The target is the Hpt domain protein from Reinekea: MSSARLDRQVLTELQSLLEDDFSDLIAIFIRDAQHRLEQLRAAITAQDLSTARMSAHSLKGSSGNMGCVEFNQLSDQLENYAKAGQLERCEALMPVLVQEAEWVFGELNGLLINP

The starting binder is a nanobody, numbered sequentially along its chain: QVQLQESGGGLVQPGGSLRLSCAASGSTISGNFGGWYRQAPGKQREPVAISFPDDSLLYAEPVKGRFTISRDNAQNKVYLQMNSLKPEDTAVYYCWLLDREEKRKSWGQGTQVTVSS

Structure prediction before any mutation:
């Protein structure tokens, strides 16, 4: 089974360096990502592509730093659609992004239980 | 070896603003994780804001929209702009730095922020 969706070397390094603080990083990332996904959904519904672009940009940055490879790539794609004014493509990509985010959240919480 | 010095804390009324500063020596802020934690009396230390090596940002839910973390890589400083302060923000605020190349996490000594009428 490929693990290309998560860069586990990045996560293992962060866990090693942060030790007891690793759970704080995971928690703040998940809650921030959940909030930004809600902002993104609301922005797309309101046809506010500027807010959609900014929310997607933030998700791209944080997911990339957390080694969430596919989440990062989907966020980048949504940011690019928003920059290009392509609302319908943002709408179509949104459920795919949400599904990937939910998978990522489950995997990251799993690291806190079974490191 | 690495030293982090916070400043800018103090007493402020609800709704007020403060700007915290963290000066680093012995390590660089550029290209490393940086951020702010806080510890209220009787509570565990909790994250407030994190700046990733590429300047991507994370904020804890209670401070989102009110606090802004930023960096000055030339002066090797991290800042926390705190607006619309509430009594719940009363805490000692700690700067921290994670140097991935040197494999080292460092903490400042903290600066007190008190929000009270």
């Amino acid at each position: 089974m490929s693990s290309a969706r998560l860069d586990r070397q990045v996560l293992t390094e962060l866990q090693s360096l942060l030790e007891d603080d690793f759970s704080d990083l995971i928690a703040i990332f998940i809650r921030d990502a959940q909030h930004r996904l809600e902002q993104l959904r609301a922005a797309i519904t309101a046809q506010d592509l500027s807010t959609a672009r900014m929310s997607a940009h933030s998700l791209k940055g944080s997911s990339g730093n957390m080694g969430c490879v596919e989440f990062n790539q989907l966020s980048d794609q949504l940011e690019n659609y928003a920059k290009a004014g392509q609302l319908e493509r943002c709408e179509a990509l949104m459920p795919v992004l949400v599904q990937e985010a939910e998978w990522v959240f489950g995997e990251l919480n799993g690291l806190l239980i079974n490191p | 070896q690495v030293q982090l010095q916070e400043s800018g804390g103090g007493l402020v009324q609800p709704g007020g603003s403060l700007r915290l500063s963290c000066a680093a020596s012995g390590s660089t802020i550029s290209g490393n994780f940086g951020g702010w934690y806080r510890q209220a009396p009787g509570k565990q230390r909790e994250p407030v804001a994190i700046s990733f090596p590429d300047d991507s940002l994370l904020y804890a839910e209670p401070v989102k929209g009110r606090f802004t973390i930023s960096r000055d890589n030339a002066q090797n400083k991290v800042y926390l702009q705190m607006n619309s302060l509430k009594p719940e923000d009363t805490a000692v605020y700690y700067c921290w730095l994670l140097d991935r190349e040197e494999k080292r996490k460092s903490w400042g000594q903290g600066t007190q922020v008190t929000v009270s009428s």

All structures and binding outcomes here are computer predictions, not measurements.

## Variant 1: Leu98Val and Lys103Ile

Leu98Val with Lys103Ile, both in the binder's CDR3 loop, is predicted to be binding-neutral. The smaller valine still reaches target Leu17 and Leu18. Isoleucine keeps the lysine's contact with target Leu17 but gives up its salt bridge to Glu13, which suggests that this charge pair is dispensable. The starting design remains the incumbent, the best so far and the basis for the next variant.

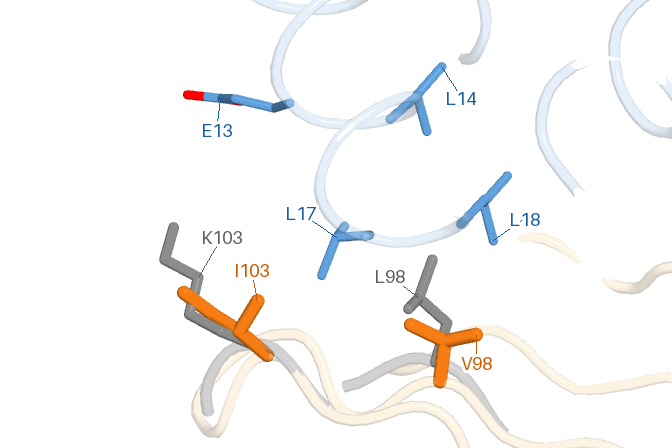
Leu98Val and Lys103Ile near target Glu13, Leu17 and Leu18, with old side chains gray, new ones orange and target residues blue. The close-ups each come from a single predicted structure, whose polar contacts are dashed; only those that persist from model to model count as bonds in the text.

## Variant 2: Leu57Asp and Leu58Glu

Leu57Asp with Leu58Glu, in CDR2, probably impairs binding severely. Position 57 hardly meets the target, but Leu58 lies against target Ile28, Phe29 and Asp32. Glutamate there gains a hydrogen bond to target Ser62, yet loses the hydrophobic contacts and brings a negative charge close to Asp32, a likely source of repulsion.

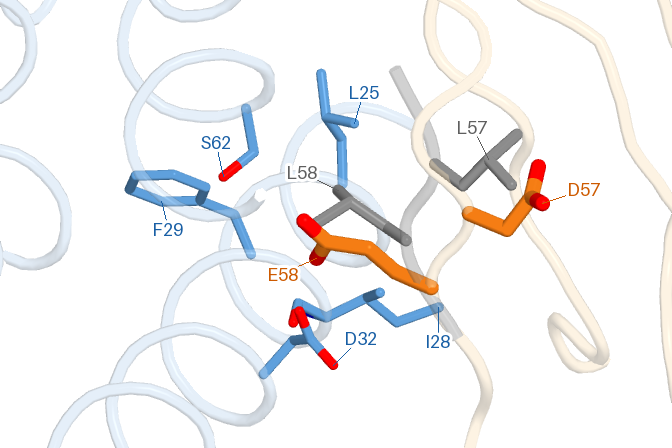
Leu57Asp and Leu58Glu with target Ile28, Phe29, Asp32 and Ser62.

## Variant 3: Leu58Asn and Leu98Tyr

Leu58Asn plus Leu98Tyr gives what is probably a far worse binder. Asparagine puts a polar group where leucine met target Ile28 and Phe29, and tyrosine adds bulk at the position facing target Leu17 and Leu18. The variant cannot be placed reliably on the target, so no new contacts are available to explain the loss.

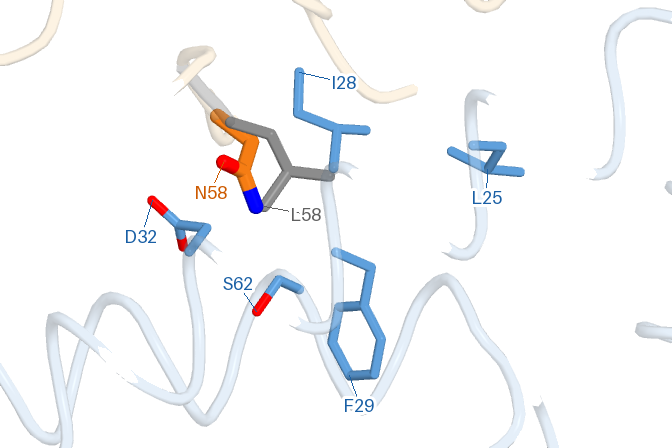
Leu58Asn, overlaid on the incumbent's pose, with target Ile28, Phe29 and Asp32.

## Variant 4: Phe33Tyr and Leu58Phe

For Phe33Tyr with Leu58Phe, the prediction is sharply reduced binding. The CDR1 ring that touches target Leu14 acquires a hydroxyl, and position 58 becomes aromatic. The binding geometry is uncertain, so a poor fit of the rigid ring beside target Ile28 and Phe29 is only one possible cause.

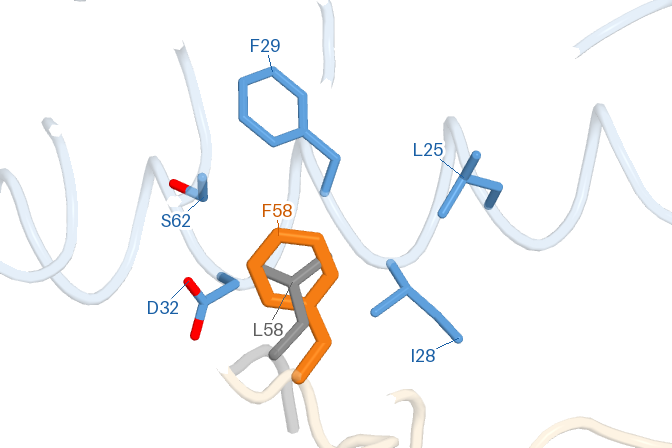
Leu58Phe with target Leu25, Ile28 and Phe29.

## Variant 5: Phe52Leu and Leu58Val

If the binder takes on Phe52Leu and Leu58Val, its engagement with the target will likely be impaired. Phe52, in CDR2, spans target Leu25, Ser62, Asn65 and Met66, whereas leucine reaches only Ser62 and Asn65. Valine at 58 falls short of target Phe29. Both mutations shed hydrophobic contact, and either could account for the decline.

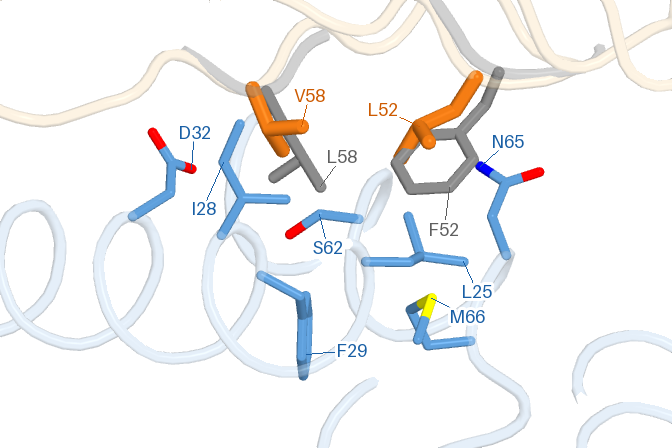
Phe52Leu and Leu58Val with target Leu25, Phe29, Asn65 and Met66.

## Variant 6: Phe33Trp and Leu58Trp

Predicted affinity for the variant with Phe33Trp and Leu58Trp goes down steeply. Large indole rings replace the side chains that met target Leu14 and the patch around Ile28. Crowding is plausible, but no dependable model of the complex emerges to confirm it.

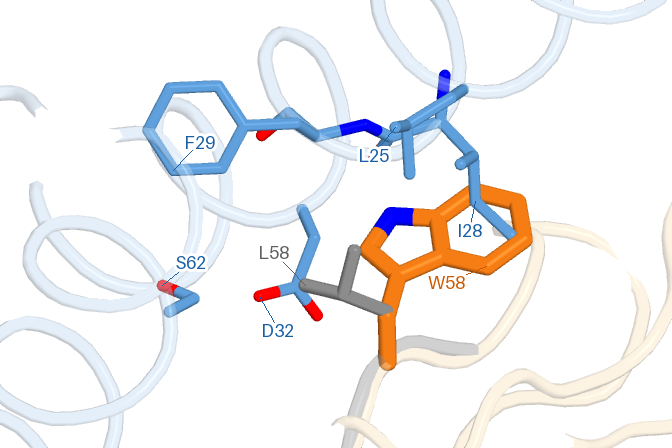
Leu58Trp, overlaid on the incumbent's pose, with target Ile28, Phe29 and Asp32.

## Variant 7: Phe33Val and Leu57Glu

Phe33Val with Leu57Glu is computed to be neutral for binding. Valine loses touch with target Leu14, and position 57 has no stable partner before or after. Binder Phe52 also loses contacts, while framework Tyr37 gains a hydrogen bond to target Asp24. A ring at 33 appears to be optional.

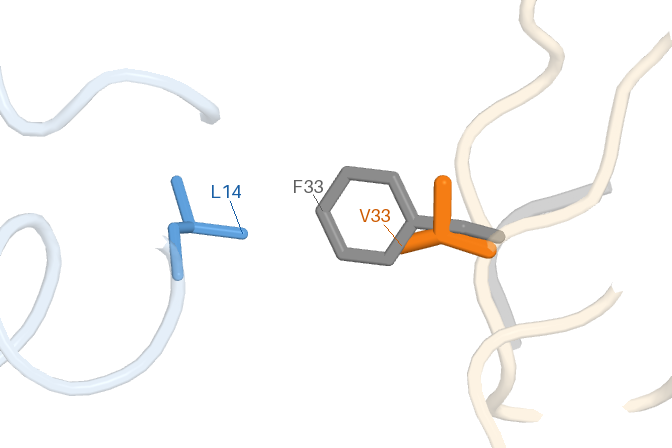
Phe33Val with target Leu14.

## Variant 8: Phe52Gln and Leu57Glu

Phe52Gln with Leu57Glu probably weakens binding. Glutamine forms a hydrogen bond to target Asn65 but abandons Leu25 and Met66, and the new glutamate only grazes target Asp32 and Arg36. Since Leu57Glu is tolerated in variant 7, the loss of nonpolar surface at 52 is the likelier cause.

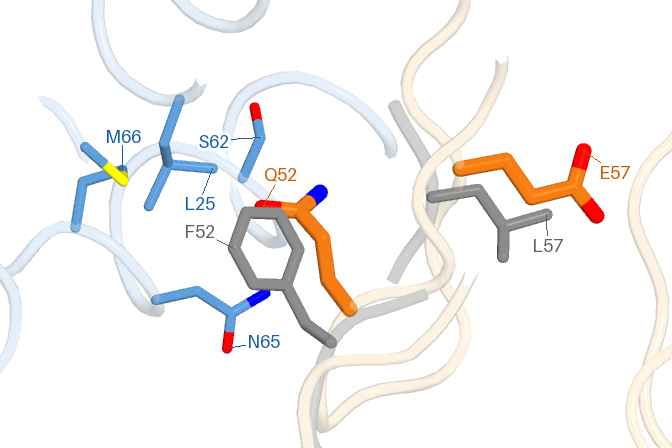
Phe52Gln and Leu57Glu with target Leu25, Ser62, Asn65 and Met66.

## Variant 9: Leu57Arg and Tyr59Trp

Leu57Arg plus Tyr59Trp is probably a neutral change. Arginine merely brushes target Asp32. Tryptophan, like the tyrosine before it, skims target Ile28 and Asp32, and now Arg36 as well. These CDR2 positions seem too peripheral for added charge or bulk to matter much.

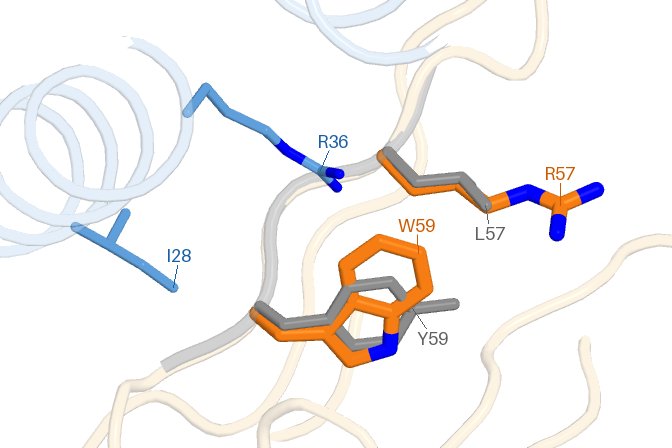
Leu57Arg and Tyr59Trp with target Ile28 and Arg36.

## Variant 10: Leu98Val and Lys105Arg

For Leu98Val with Lys105Arg, the prediction is enhanced binding. In CDR3, arginine keeps the lysine's salt bridge to target Asp21 and its hydrogen bond to the Leu18 backbone, and it also rests against both residues. Valine touches only target Leu17. Elsewhere, binder Tyr37 gains contacts with target Asp21 and Asp24, although binder Ile50 and Phe52 lose some of theirs.

Leu98Val brings no gain in variant 1, so arginine's broad guanidinium group is the likelier contributor, though it is not tested alone. Both mutations pass into the new incumbent.

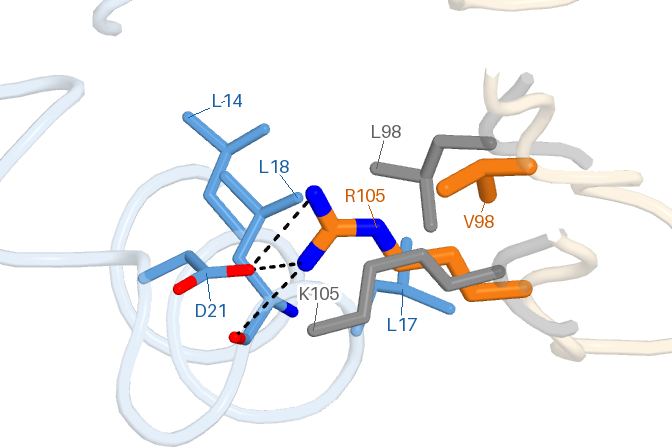
Leu98Val and Lys105Arg with target Leu17, Leu18 and Asp21.

## Variant 11: Phe52Asp and Ser56Asp

Phe52Asp with Ser56Asp is a large predicted loss for binding. Aspartate at 52 hydrogen-bonds to target Asn65 but no longer reaches Leu25. At 56, also in CDR2, aspartate stays against target Gly61 and trades serine's bond to Asn65 for one to the Ser62 backbone. These bonds probably cannot repay the cost of stripping water from the carboxylates.

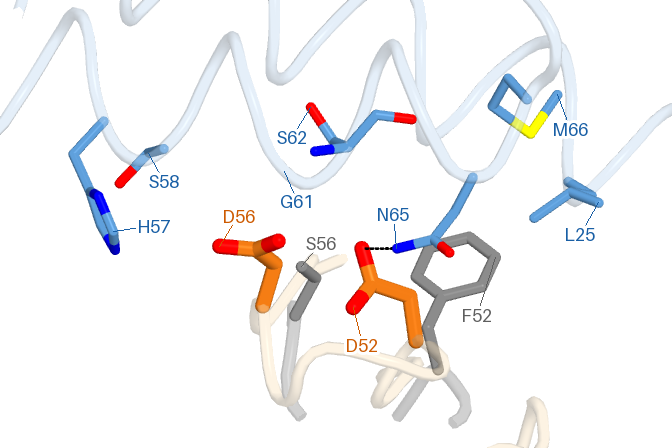
Phe52Asp and Ser56Asp with target Leu25, Gly61, Ser62 and Asn65.

## Variant 12: Ser56Arg and Leu58Tyr

Ser56Arg with Leu58Tyr probably impairs binding greatly. Serine fits close to target Gly61 and Asn65, and leucine close to Ile28 and Phe29. Both replacements are larger and may not find room, but the modelled arrangement is too uncertain to say.

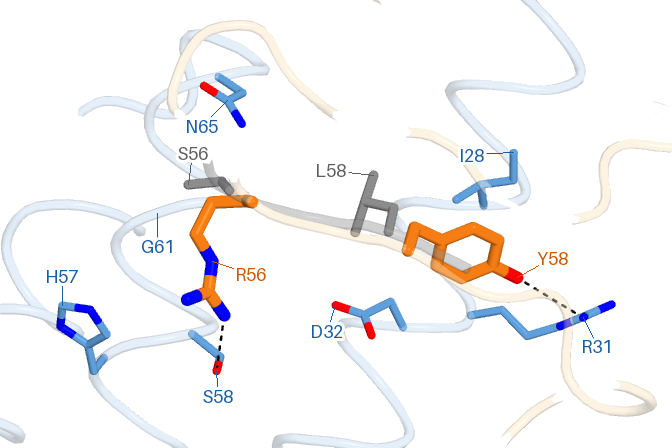
Ser56Arg and Leu58Tyr with target Ile28, Asp32, Gly61 and Asn65.

## Variant 13: Phe33Tyr and Ser56Lys

Phe33Tyr plus Ser56Lys probably makes a much poorer binder. Tyrosine keeps target Leu14 but loses Leu18. Lysine lies along target Gly61 and Ser62, forfeits serine's hydrogen bond to Asn65, and carries its positive charge near target Arg36. Repulsion may contribute, although Phe33Tyr also features in the decline of variant 4 and cannot be cleared.

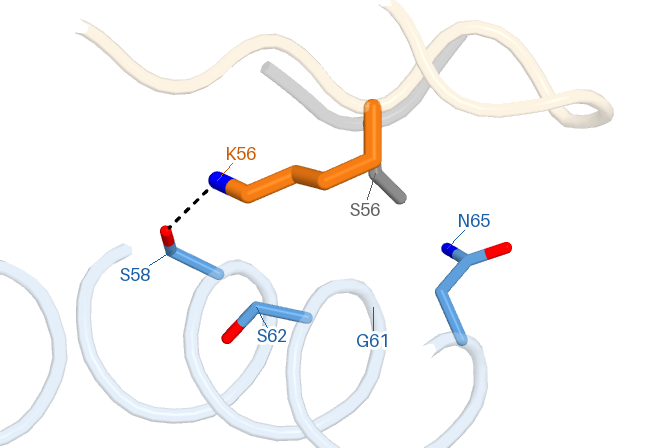
Ser56Lys with target Gly61, Ser62 and Asn65.

## Variant 14: Phe52Trp and Leu58Asn

With Phe52Trp and Leu58Asn, the binder will likely engage the target less well. Tryptophan retains target Leu25 and Asn65 and extends to Leu14. Asparagine hydrogen-bonds to target Asp32 but loses Phe29. As in variant 2, a polar bond at 58 seems a poor exchange for leucine's hydrophobic fit, though the tryptophan may share the blame.

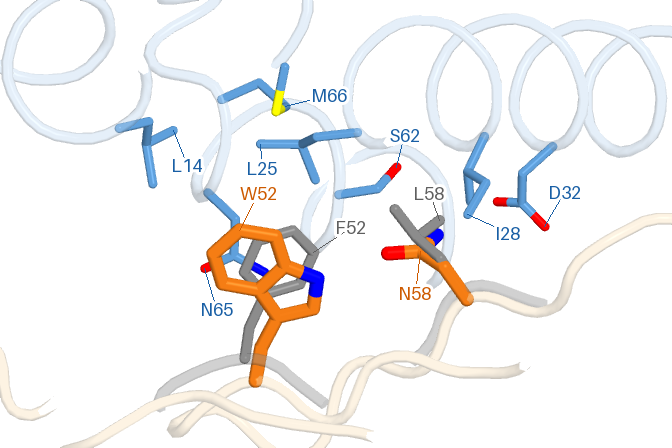
Phe52Trp and Leu58Asn with target Leu14, Leu25, Ile28, Asp32 and Asn65.

## Variant 15: Phe33Leu and Phe52Leu

Predicted affinity for the variant with Phe33Leu and Phe52Leu stays about the same. Leucine at 33 keeps target Leu18 and releases Leu14, while leucine at 52 keeps target Asn65 and exchanges Leu25 for Ser62. An aliphatic side chain can evidently serve at 52 in this background, which points to Leu58Val as the likelier liability in variant 5.

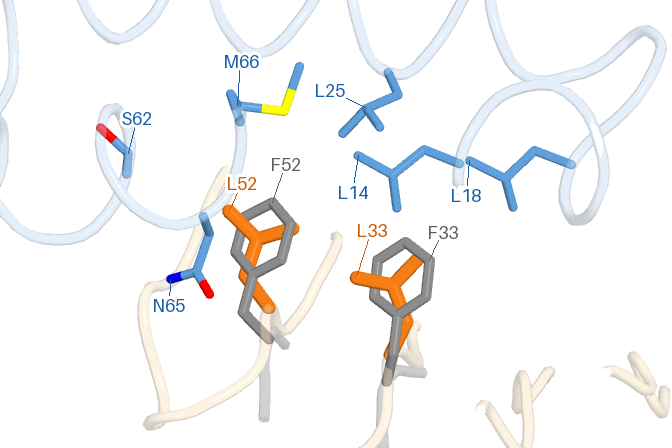
Phe33Leu and Phe52Leu with target Leu14, Leu18, Leu25, Ser62 and Asn65.

## Variant 16: Asp54Asn and Leu58Phe

Asp54Asn with Leu58Phe is expected to reduce binding. Asparagine, in CDR2, preserves the hydrogen bond to target Asn65 and adds one to the Gly61 backbone. Phenylalanine keeps target Ile28 and Phe29 and gains Leu25 and Ser62, but leaves Asp32. Meanwhile binder Lys64 loses its salt bridge to target Asp32, and binder Ser56 parts from target Gly61. The larger ring may win its contacts by displacing its neighbours.

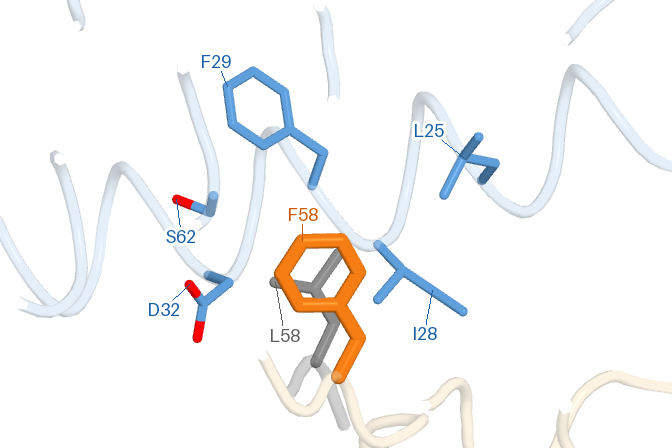
Leu58Phe with target Leu25, Ile28, Phe29, Asp32 and Ser62.

## Variant 17: Phe52Asn and Trp96Ser

If the binder takes on Phe52Asn and Trp96Ser, its hold on the target will likely be much weaker. Asparagine touches target Asn65 but not Leu25, and serine, in CDR3, cannot replace tryptophan's contact with target Leu18. Removing large hydrophobic side chains from both loops plausibly explains the loss, but their shares cannot be separated.

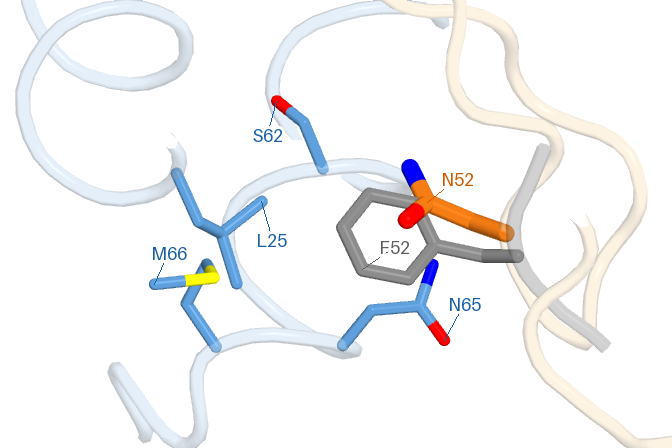
Phe52Asn with target Leu25, Ser62, Asn65 and Met66.

## Variant 18: Phe33Met and Ser56Thr

Predicted affinity for the variant with Phe33Met and Ser56Thr goes up. Methionine holds target Leu14 but not Leu18. Threonine preserves serine's contact with target Gly61 and hydrogen bond to Asn65, and also meets Ser62. Binder Arg105 gains a hydrogen bond to the backbone of target Leu17. Threonine's extra methyl may fill a small gap, though either mutation could be responsible. Both join the incumbent.

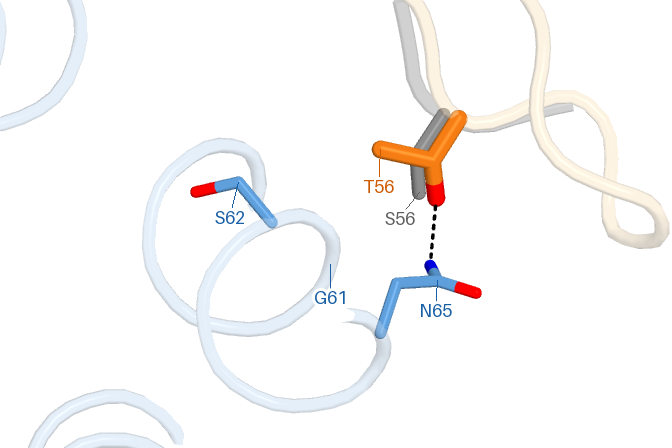
Ser56Thr with target Gly61, Ser62 and Asn65.

## What the target favors

The best design carries Phe33Met, Ser56Thr, Leu98Val and Lys105Arg, and is predicted to bind far better than the starting nanobody.

Its sequence is: QVQLQESGGGLVQPGGSLRLSCAASGSTISGNMGGWYRQAPGKQREPVAISFPDDTLLYAEPVKGRFTISRDNAQNKVYLQMNSLKPEDTAVYYCWLVDREEKRRSWGQGTQVTVSS

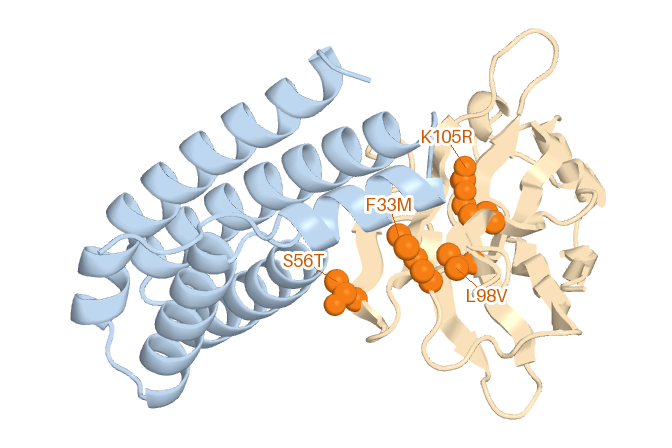
The final complex, with the target pale blue, the binder pale orange and the mutated side chains as orange spheres.

The predictions favor a binder that covers the target's helices with well-fitted hydrophobic side chains. The clearest preference is for leucine at binder position 58, against target Ile28 and Phe29: every variant that replaces it fares worse, although each also carries a second mutation. Position 52 suits phenylalanine or leucine. Binder Trp96 and Val98 cover target Leu18 and Leu17, and position 33, near target Leu14, accepts several nonpolar residues, including methionine.

Around this core, the predictions favor matched polar groups. Binder Asp54 and a small hydroxyl side chain at 56, threonine in the best design, hydrogen-bond to target Asn65. Arginine at 105 engages target Asp21 and the nearby backbone, while framework Tyr37, Arg45 and Lys64 pair with target Asp24, Asp21 and Asp32, respectively. Binder positions 57, 59 and 103 appear permissive. The changes to avoid are polar residues at 52, charged ones at 56, any substitution at 58 and, less certainly, larger aromatics at 33 or a small residue at 96.